The target was a DUF4258 domain-containing protein from an Actinomycetes bacterium, possibly a single domain of it: MEKADQEAAFGWAFSQSHVIFRFHADIEMRYDQLTKDDVMRAGKSCEVLEDYPTRSEGRTKVLLGFIGPDEPVHIVANVRLFESDLSNRVEIVTVYRPEPPRWVDERTRGRK

The starting design was an 87-residue minibinder: MREFTERERELLEEFLEAAEALEDVKEEYDEAGLSVTYDDIDDELREFSDAFKDFMMEVMEDENEEGMDVMGELDDYFDRLVRRLLQ

Co-folded model of the target and the binder:
Amino acid sequence: MEKADQEAAFGWAFSQSHVIFRFHADIEMRYDQLTKDDVMRAGKSCEVLEDYPTRSEGRTKVLLGFIGPDEPVHIVANVRLFESDLSNRVEIVTVYRPEPPRWVDERTRGRK
Amino acid sequence: MREFTERERELLEEFLEAAEALEDVKEEYDEAGLSVTYDDIDDELREFSDAFKDFMMEVMEDENEEGMDVMGELDDYFDRLVRRLLQ
């Protein structure tokens, strides 16, 4: 699946609230002062920054979205084998504001 | 079973230490018959959250699929633990 197609599929999933939030996502959102509405808004037009395998034959992706013009967030999402079925739920592993030292800006890792 | 790298192992240890701190709070409050609020475990939850992100970033970058499974299992375990603490 092409990057643009994946981004459209995520946007659709967020727009339909076809997402679930894992425990760490709920905790981190508390400390980063992010609401579920913020995350849904950010996910509707998200970009795929990173894409990693998982053992469950799915992928874990780092998505970049914006809750405001200069307010980036990262959404870490698991996507299983049903990526072509837009009714699949996206599992949100965590959500955070990208900040130093882990991230030097919204797109660039600060650790090597 | 794929082994953790030295860096992954260091971060896993930090994560487990943060998680153990939450269990210690539970034991303390259970023994005292006290209820726990978010304020009571705020420091422990912040450490847990930060340690989770560090470990997650490393295992994802290393493409360590077993590490991703471990994170999922630990996340589920601590979801249940914190729910019990806050009842």
């Amino acid at each position: 699946m092409e990057k643009a197609d994946q981004e459209a599929a995520f946007g659709w999933a967020f727009s339909q609230s076809h997402v679930i939030f894992r425990f760490h996502a709920d905790i981190e959102m508390r400390y980063d002062q992010l609401t579920k509405d913020d995350v849904m808004r950010a996910g509707k037009s998200c970009e795929v920054l990173e894409d990693y395998p998982t053992r469950s034959e799915g992928r874990t992706k780092v998505l970049l979205g914006f809750i405001g013009p200069d307010e980036p967030v990262h959404i870490v999402a698991n996507v299983r084998l049903f990526e072509s079925d837009l009714s699949n739920r996206v599992e949100i592993v965590t959500v955070y504001r990208p900040e130093p030292p882990r991230w030097v800006d919204e797109r660039t890792r600060g650790r090597k | 079973m794929r082994e953790f790298t030295e860096r992954e192992r260091e971060l896993l240890e930090e994560f487990l230490e943060a998680a153990e701190a939450l269990e210690d709070v539970k034991e303390e409050y259970d023994e005292a018959g006290l209820s726990v609020t978010y304020d009571d475990i705020d420091d422990e939850l912040r450490e847990f959250s930060d340690a989770f992100k560090d470990f997650m970033m490393e295992v994802m970058e290393d493409e360590n699929e077993e590490g991703m499974d471990v994170m999922g299992e630990l996340d589920d375990y601590f979801d249940r633990l914190v729910r019990r603490l806050l009842q």

The site combined a target helix bearing Phe23, His24, Glu28, Arg30 and Tyr31 with a strand surface that included Tyr52, Thr60, Val76, Val93, Thr94 and Tyr96. Loops contributed Arg22, Arg55 and Arg102. The binder covered this area with its second and third helices, laying phenylalanines and methionines against the helix and strands and turning aspartates toward the loop arginines. All structures and binding effects described here were computed, not measured. Each trial made a swap in the working design, the best one up to that point, and was compared with it.

The first trial, p.Lys53Phe, left predicted binding about unchanged. On the binder's second helix, Lys53 had rested against the target's Glu28 and Tyr96 and formed a salt bridge with Glu28. Phenylalanine gave up that bridge and lay against the target's His24, Thr94 and Tyr96. The new ring contacts may have roughly paid for the lost charge pair. The starting sequence remained the working design.

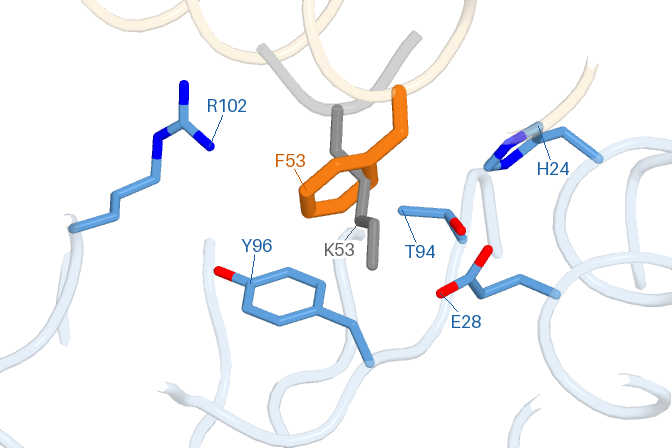
The p.Lys53Phe swap near target His24, Glu28, Thr94, Tyr96 and Arg102, with the old side chain in gray, the new one in orange and target residues in blue. Dashes in these pictures mark polar contacts in a single prediction; a bond that most other predictions lack is treated as absent in the text.

With p.Asp79Ile, in the third helix, the binder underperformed in silico. Both aspartate and isoleucine touched the target's Phe23, so the more hydrophobic side chain found no new partner, while binder Asp42 lost its packing against target Tyr31. The local contacts did not explain the decline, and the swap was dropped.

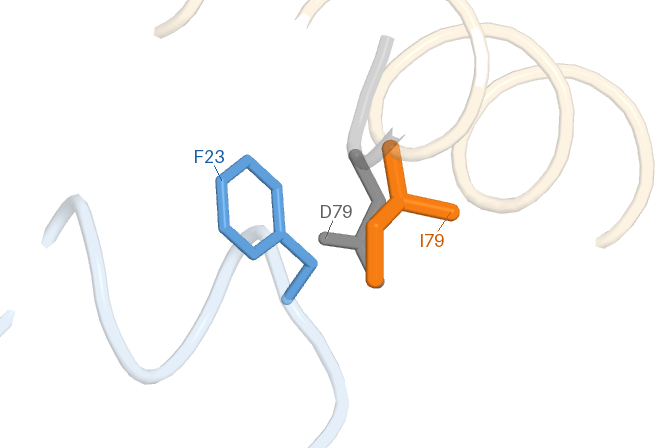
The p.Asp79Ile swap beside target Phe23.

Next, p.Gly72Tyr improved predicted binding. Glycine, in the third helix, had offered only a backbone hydrogen bond to the target's Arg22. Tyrosine preserved that bond, settled against target Arg22, Glu57, Asn78 and Val93, and hydrogen-bonded to Thr60 and Asn78. It appeared to fill vacant space with a side chain suited to mixed surroundings, a broad ring for packing and a hydroxyl for polar partners. The gain came despite the loss of a salt bridge between binder Asp69 and target Arg55. This variant became the working design.

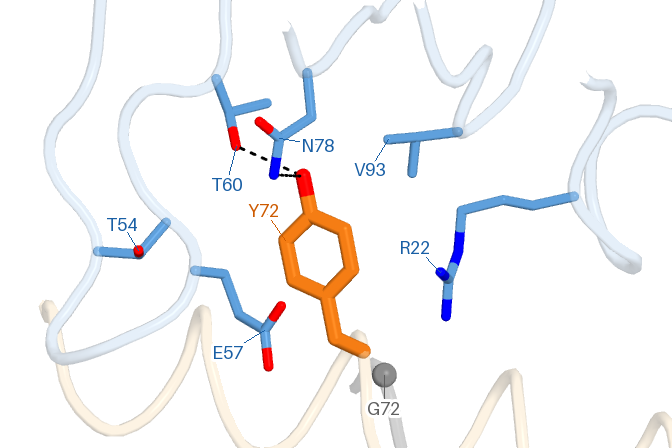
The p.Gly72Tyr swap among target Arg22, Thr54, Glu57, Thr60, Asn78 and Val93.

Made again with Tyr72 present, p.Lys53Phe outperformed the working design in silico. In this background the lysine still paired with the target's Glu28, but it also lay close to the positive charge of target Arg102. Phenylalanine removed both the attraction and the repulsion, and nestled against Tyr96 and Arg102 instead. An aromatic ring can sit favorably against an arginine, so turning a like-charge encounter into a packing contact may explain why a previously neutral swap now helped. The working design carried both Phe53 and Tyr72 from here.

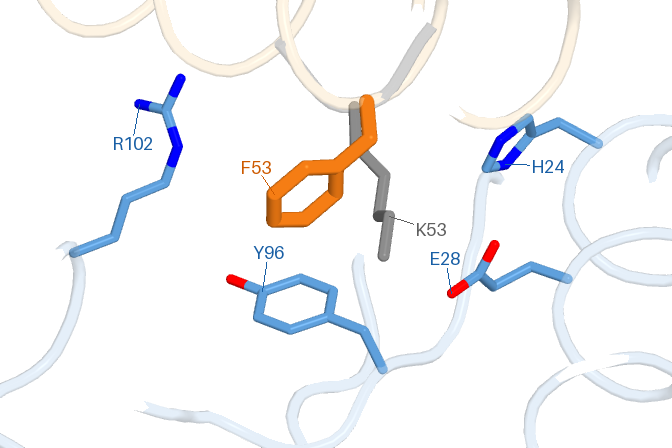
The p.Lys53Phe swap near target His24, Glu28, Tyr96 and Arg102.

Predicted binding was reduced by p.Glu66Asp. The shorter acid, in the third helix, still formed a salt bridge with the target's Arg55. Elsewhere, binder Met60 lost contact with target Val62, and binder Asp75 with target Phe23. Reaching the same arginine with less side chain may have required a small shift of the binder, though the contacts did not establish this. Glu66 was retained.

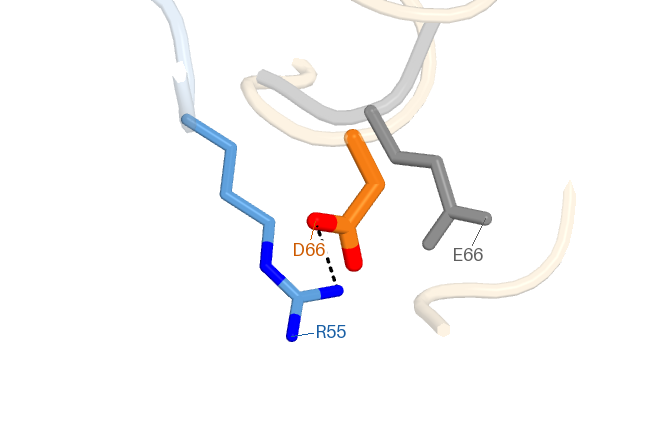
The p.Glu66Asp swap beside target Arg55.

The p.Asp54Asn variant underperformed in silico. Asp54, in the second helix, had formed a salt bridge with the target's Arg102, whereas asparagine only grazed that residue. Because the two side chains are almost the same size and shape, the result pointed to the negative charge as the useful feature. The aspartate stayed.

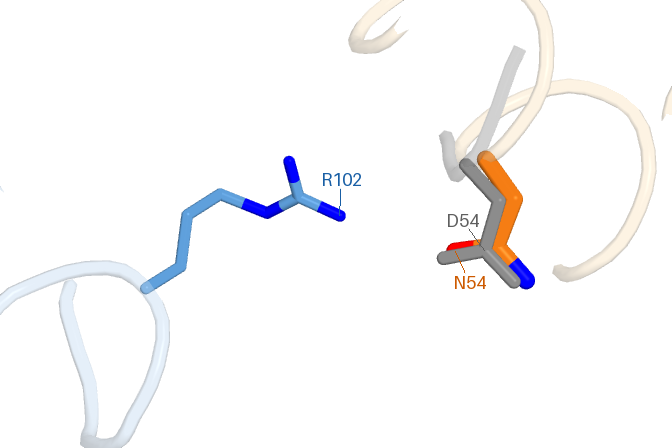
The p.Asp54Asn swap beside target Arg102.

After p.Tyr72Ile, predicted binding was greatly reduced. Isoleucine made only glancing contact with the target's Thr54, Thr60 and Asn78, and the tyrosine's hydrogen bonds and its packing against target Arg22, Glu57 and Val93 disappeared. A short, branched hydrocarbon seemed unable either to span this space or to satisfy its polar groups. The swap was discarded.

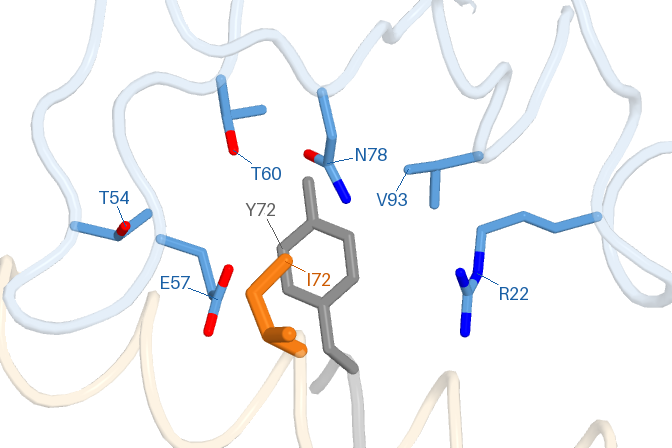
The p.Tyr72Ile swap among target Arg22, Thr54, Glu57, Thr60, Asn78 and Val93.

The binder carrying p.Asp62Gln underperformed in silico. Neither side chain at this second-helix position made a lasting contact with the target, and the rest of the interface showed no change. The swap did remove a negative charge from a binder facing an arginine-rich site, but no direct contact accounted for the result. Asp62 was kept.

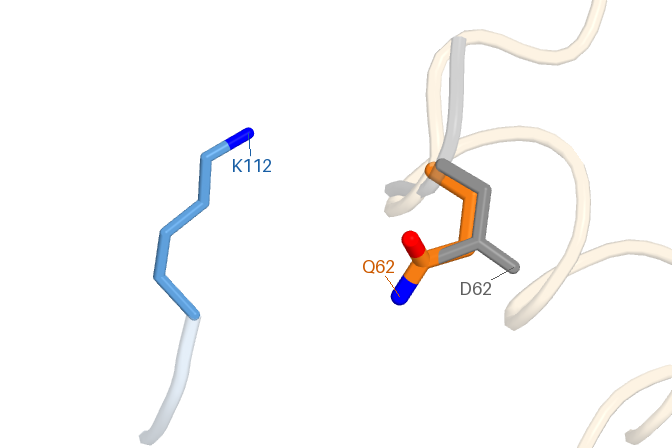
The p.Asp62Gln swap, shown with target Lys112.

The swap p.Tyr72His sharply reduced predicted binding. Histidine reproduced the hydrogen bonds to the target's Thr60 and Asn78, but its smaller ring lay against Thr54 and Thr60, without the tyrosine's contacts to Arg22, Glu57 and Val93. Binder Phe48 also came away from target Phe23 and His24. Taken with glycine and isoleucine, this suggested that the position depended on the reach and surface of tyrosine, and that hydrogen bonding alone was insufficient. Tyr72 remained.

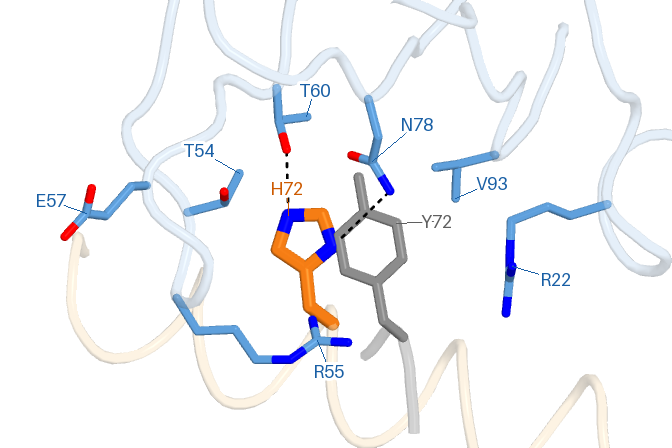
The p.Tyr72His swap among target Arg22, Thr54, Arg55, Glu57, Thr60, Asn78 and Val93.

With p.Met68His, predicted binding was reduced. Methionine, in the third helix, had lain against the target's Thr54 and Thr60. Histidine kept Thr54, exchanged Thr60 for Tyr52 and added a hydrogen bond to the backbone of target Pro53. Meanwhile the binder's Phe52, Phe53 and Met60 lost their respective contacts with target Val93, Arg102 and Val62. The flexible methionine probably accommodated the surrounding packing better than a rigid polar ring, and it was kept.

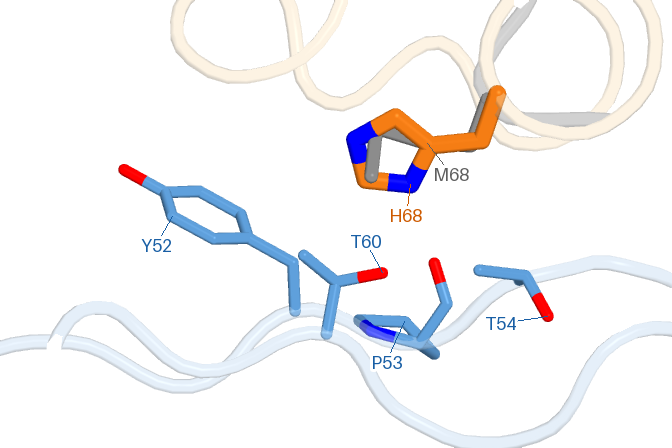
The p.Met68His swap near target Tyr52, Pro53, Thr54 and Thr60.

The next trial, p.Asp75Asn, underperformed in silico. From the third helix, Asp75 had formed a salt bridge with the target's Arg22, touched Phe23 and hydrogen-bonded to the backbone of His24. Asparagine merely brushed target Arg22, His24 and Val93. A carboxylate can pair with an arginine while accepting a bond from a backbone NH, and the neutral amide apparently could not hold that arrangement. The swap was not adopted.

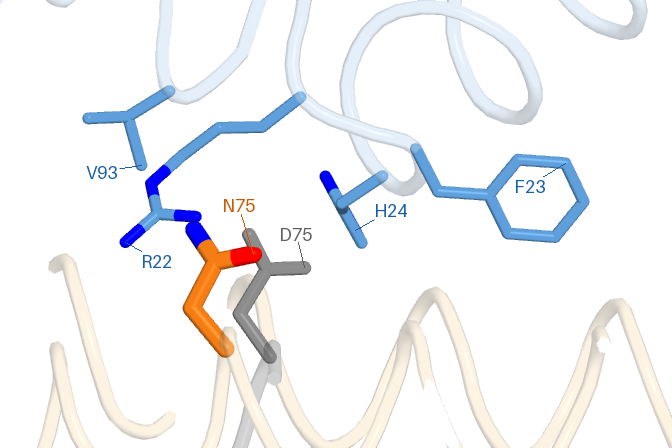
The p.Asp75Asn swap near target Arg22, Phe23, His24 and Val93.

A large reduction in predicted binding followed p.Leu45Ala. Leucine, in the second helix, had rested against the target's Ile27, and alanine still touched it. However, binder Phe48 lost target His24, binder Met60 lost target Val62, and binder Tyr72 lost its hydrogen bond to target Asn78. These scattered changes suggested that the bulk of leucine helped to seat the binder or support its helices, a role not evident from its direct contact. Leu45 stayed in place.

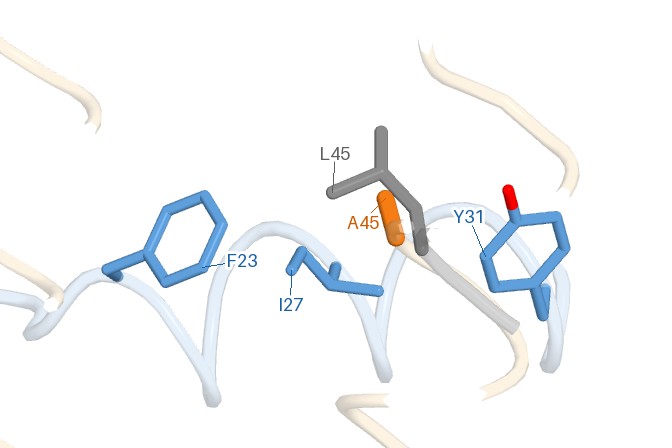
The p.Leu45Ala swap near target Phe23, Ile27 and Tyr31.

Predicted binding was essentially unchanged by p.Asp79Asn. Asparagine touched the target's Phe23 as aspartate had, and nothing else in the interface changed. Unlike the binder's Asp54 and Asp75, this aspartate had no salt bridge to lose. Together with the isoleucine trial, the result suggested that a small polar residue suited the position, whether charged or not. With no gain, the working design kept Asp79.

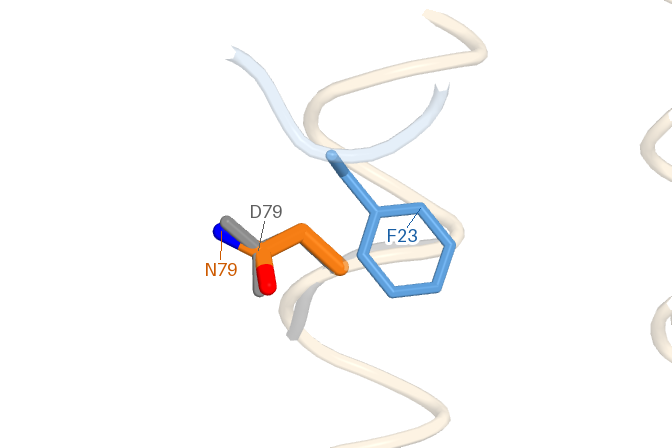
The p.Asp79Asn swap beside target Phe23.

The p.Phe52Thr variant performed on a par with the working design in silico. Phenylalanine, in the second helix, had contacted the target's His24 and Val93, while threonine reached only His24. Binder Phe48 also lost its contacts with target Phe23 and His24, but binder Tyr38 gained target Ile27, and binder Leu45 and Arg46 made new contacts with target Tyr31. This redistribution along the target helix may have offset the missing ring. Phe52 was retained.

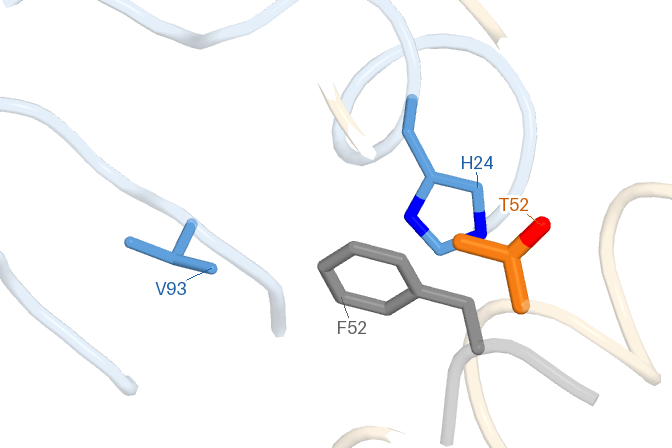
The p.Phe52Thr swap near target His24 and Val93.

Making p.Tyr38Met reduced predicted binding. Both side chains, in the second helix, lay against the target's Arg30, and the variant even gained a salt bridge from binder Asp42 to that arginine. A flat aromatic ring may have been a better partner for the guanidinium group than a flexible thioether, although the contacts alone did not explain the loss. The tyrosine was kept.

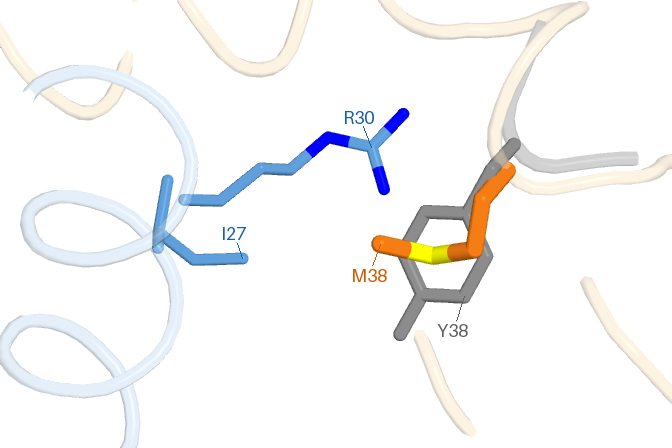
The p.Tyr38Met swap near target Ile27 and Arg30.

The p.Arg46Tyr swap underperformed in silico. Arginine, in the second helix, had lain against the target's Tyr31. Tyrosine kept that contact and added a backbone hydrogen bond to the same residue, but the binder's Phe52, Phe53 and Met60 came away from target Val93, Arg102 and Val62, respectively. The local gain seemed to cost packing farther along the helix, and the swap was set aside.

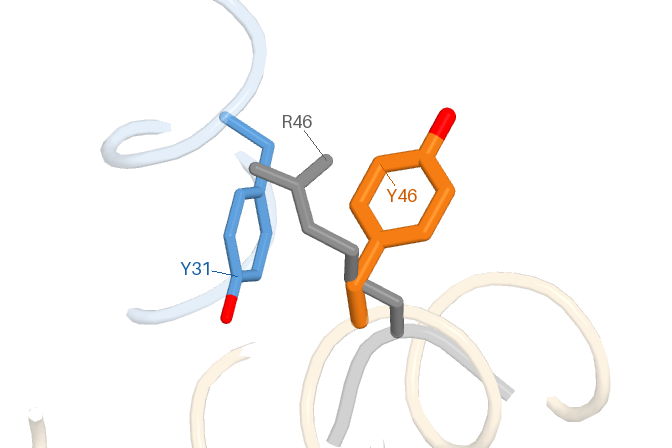
The p.Arg46Tyr swap beside target Tyr31.

The best design overall was p.Lys53Phe/p.Gly72Tyr, which far outperformed the starting design in silico and had a confidently predicted interface: MREFTERERELLEEFLEAAEALEDVKEEYDEAGLSVTYDDIDDELREFSDAFFDFMMEVMEDENEEGMDVMYELDDYFDRLVRRLLQ

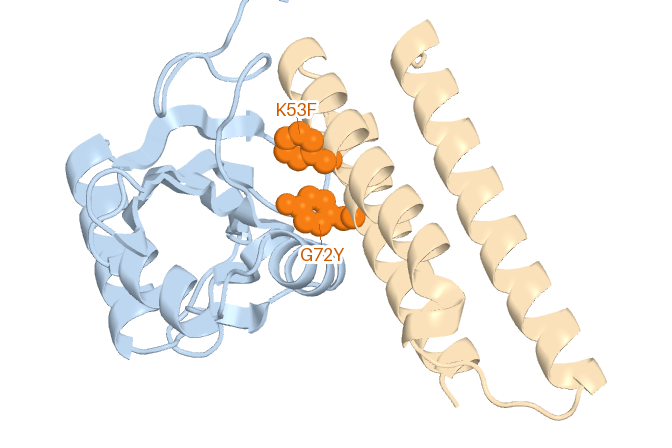
The whole final complex, with the target in pale blue, the binder in pale orange and the side chains that differ from the start as orange spheres.

For this target, the predictions favored a tyrosine at binder position 72, long enough to reach target Arg22, Glu57 and Val93 while hydrogen-bonding to Thr60 and Asn78. With that in place, they favored phenylalanine over lysine at binder position 53, against target Tyr96 and Arg102. The target's loop arginines were best met by acids: the binder's Asp54 for Arg102, Asp75 for Arg22 and the longer Glu66 for Arg55. Binder Leu45 supplied important bulk beside target Ile27, and the binder's Tyr38, Arg46 and Met68 were each preferred to the alternative tried. Binder position 52 tolerated threonine, and position 79 tolerated asparagine.

The predictions weighed most heavily against smaller side chains at binder positions 45 and 72. They also disfavored neutralizing the aspartates at 54, 62 and 75, placing isoleucine at 79, and adding a local hydrogen bond at the expense of packing elsewhere in the interface.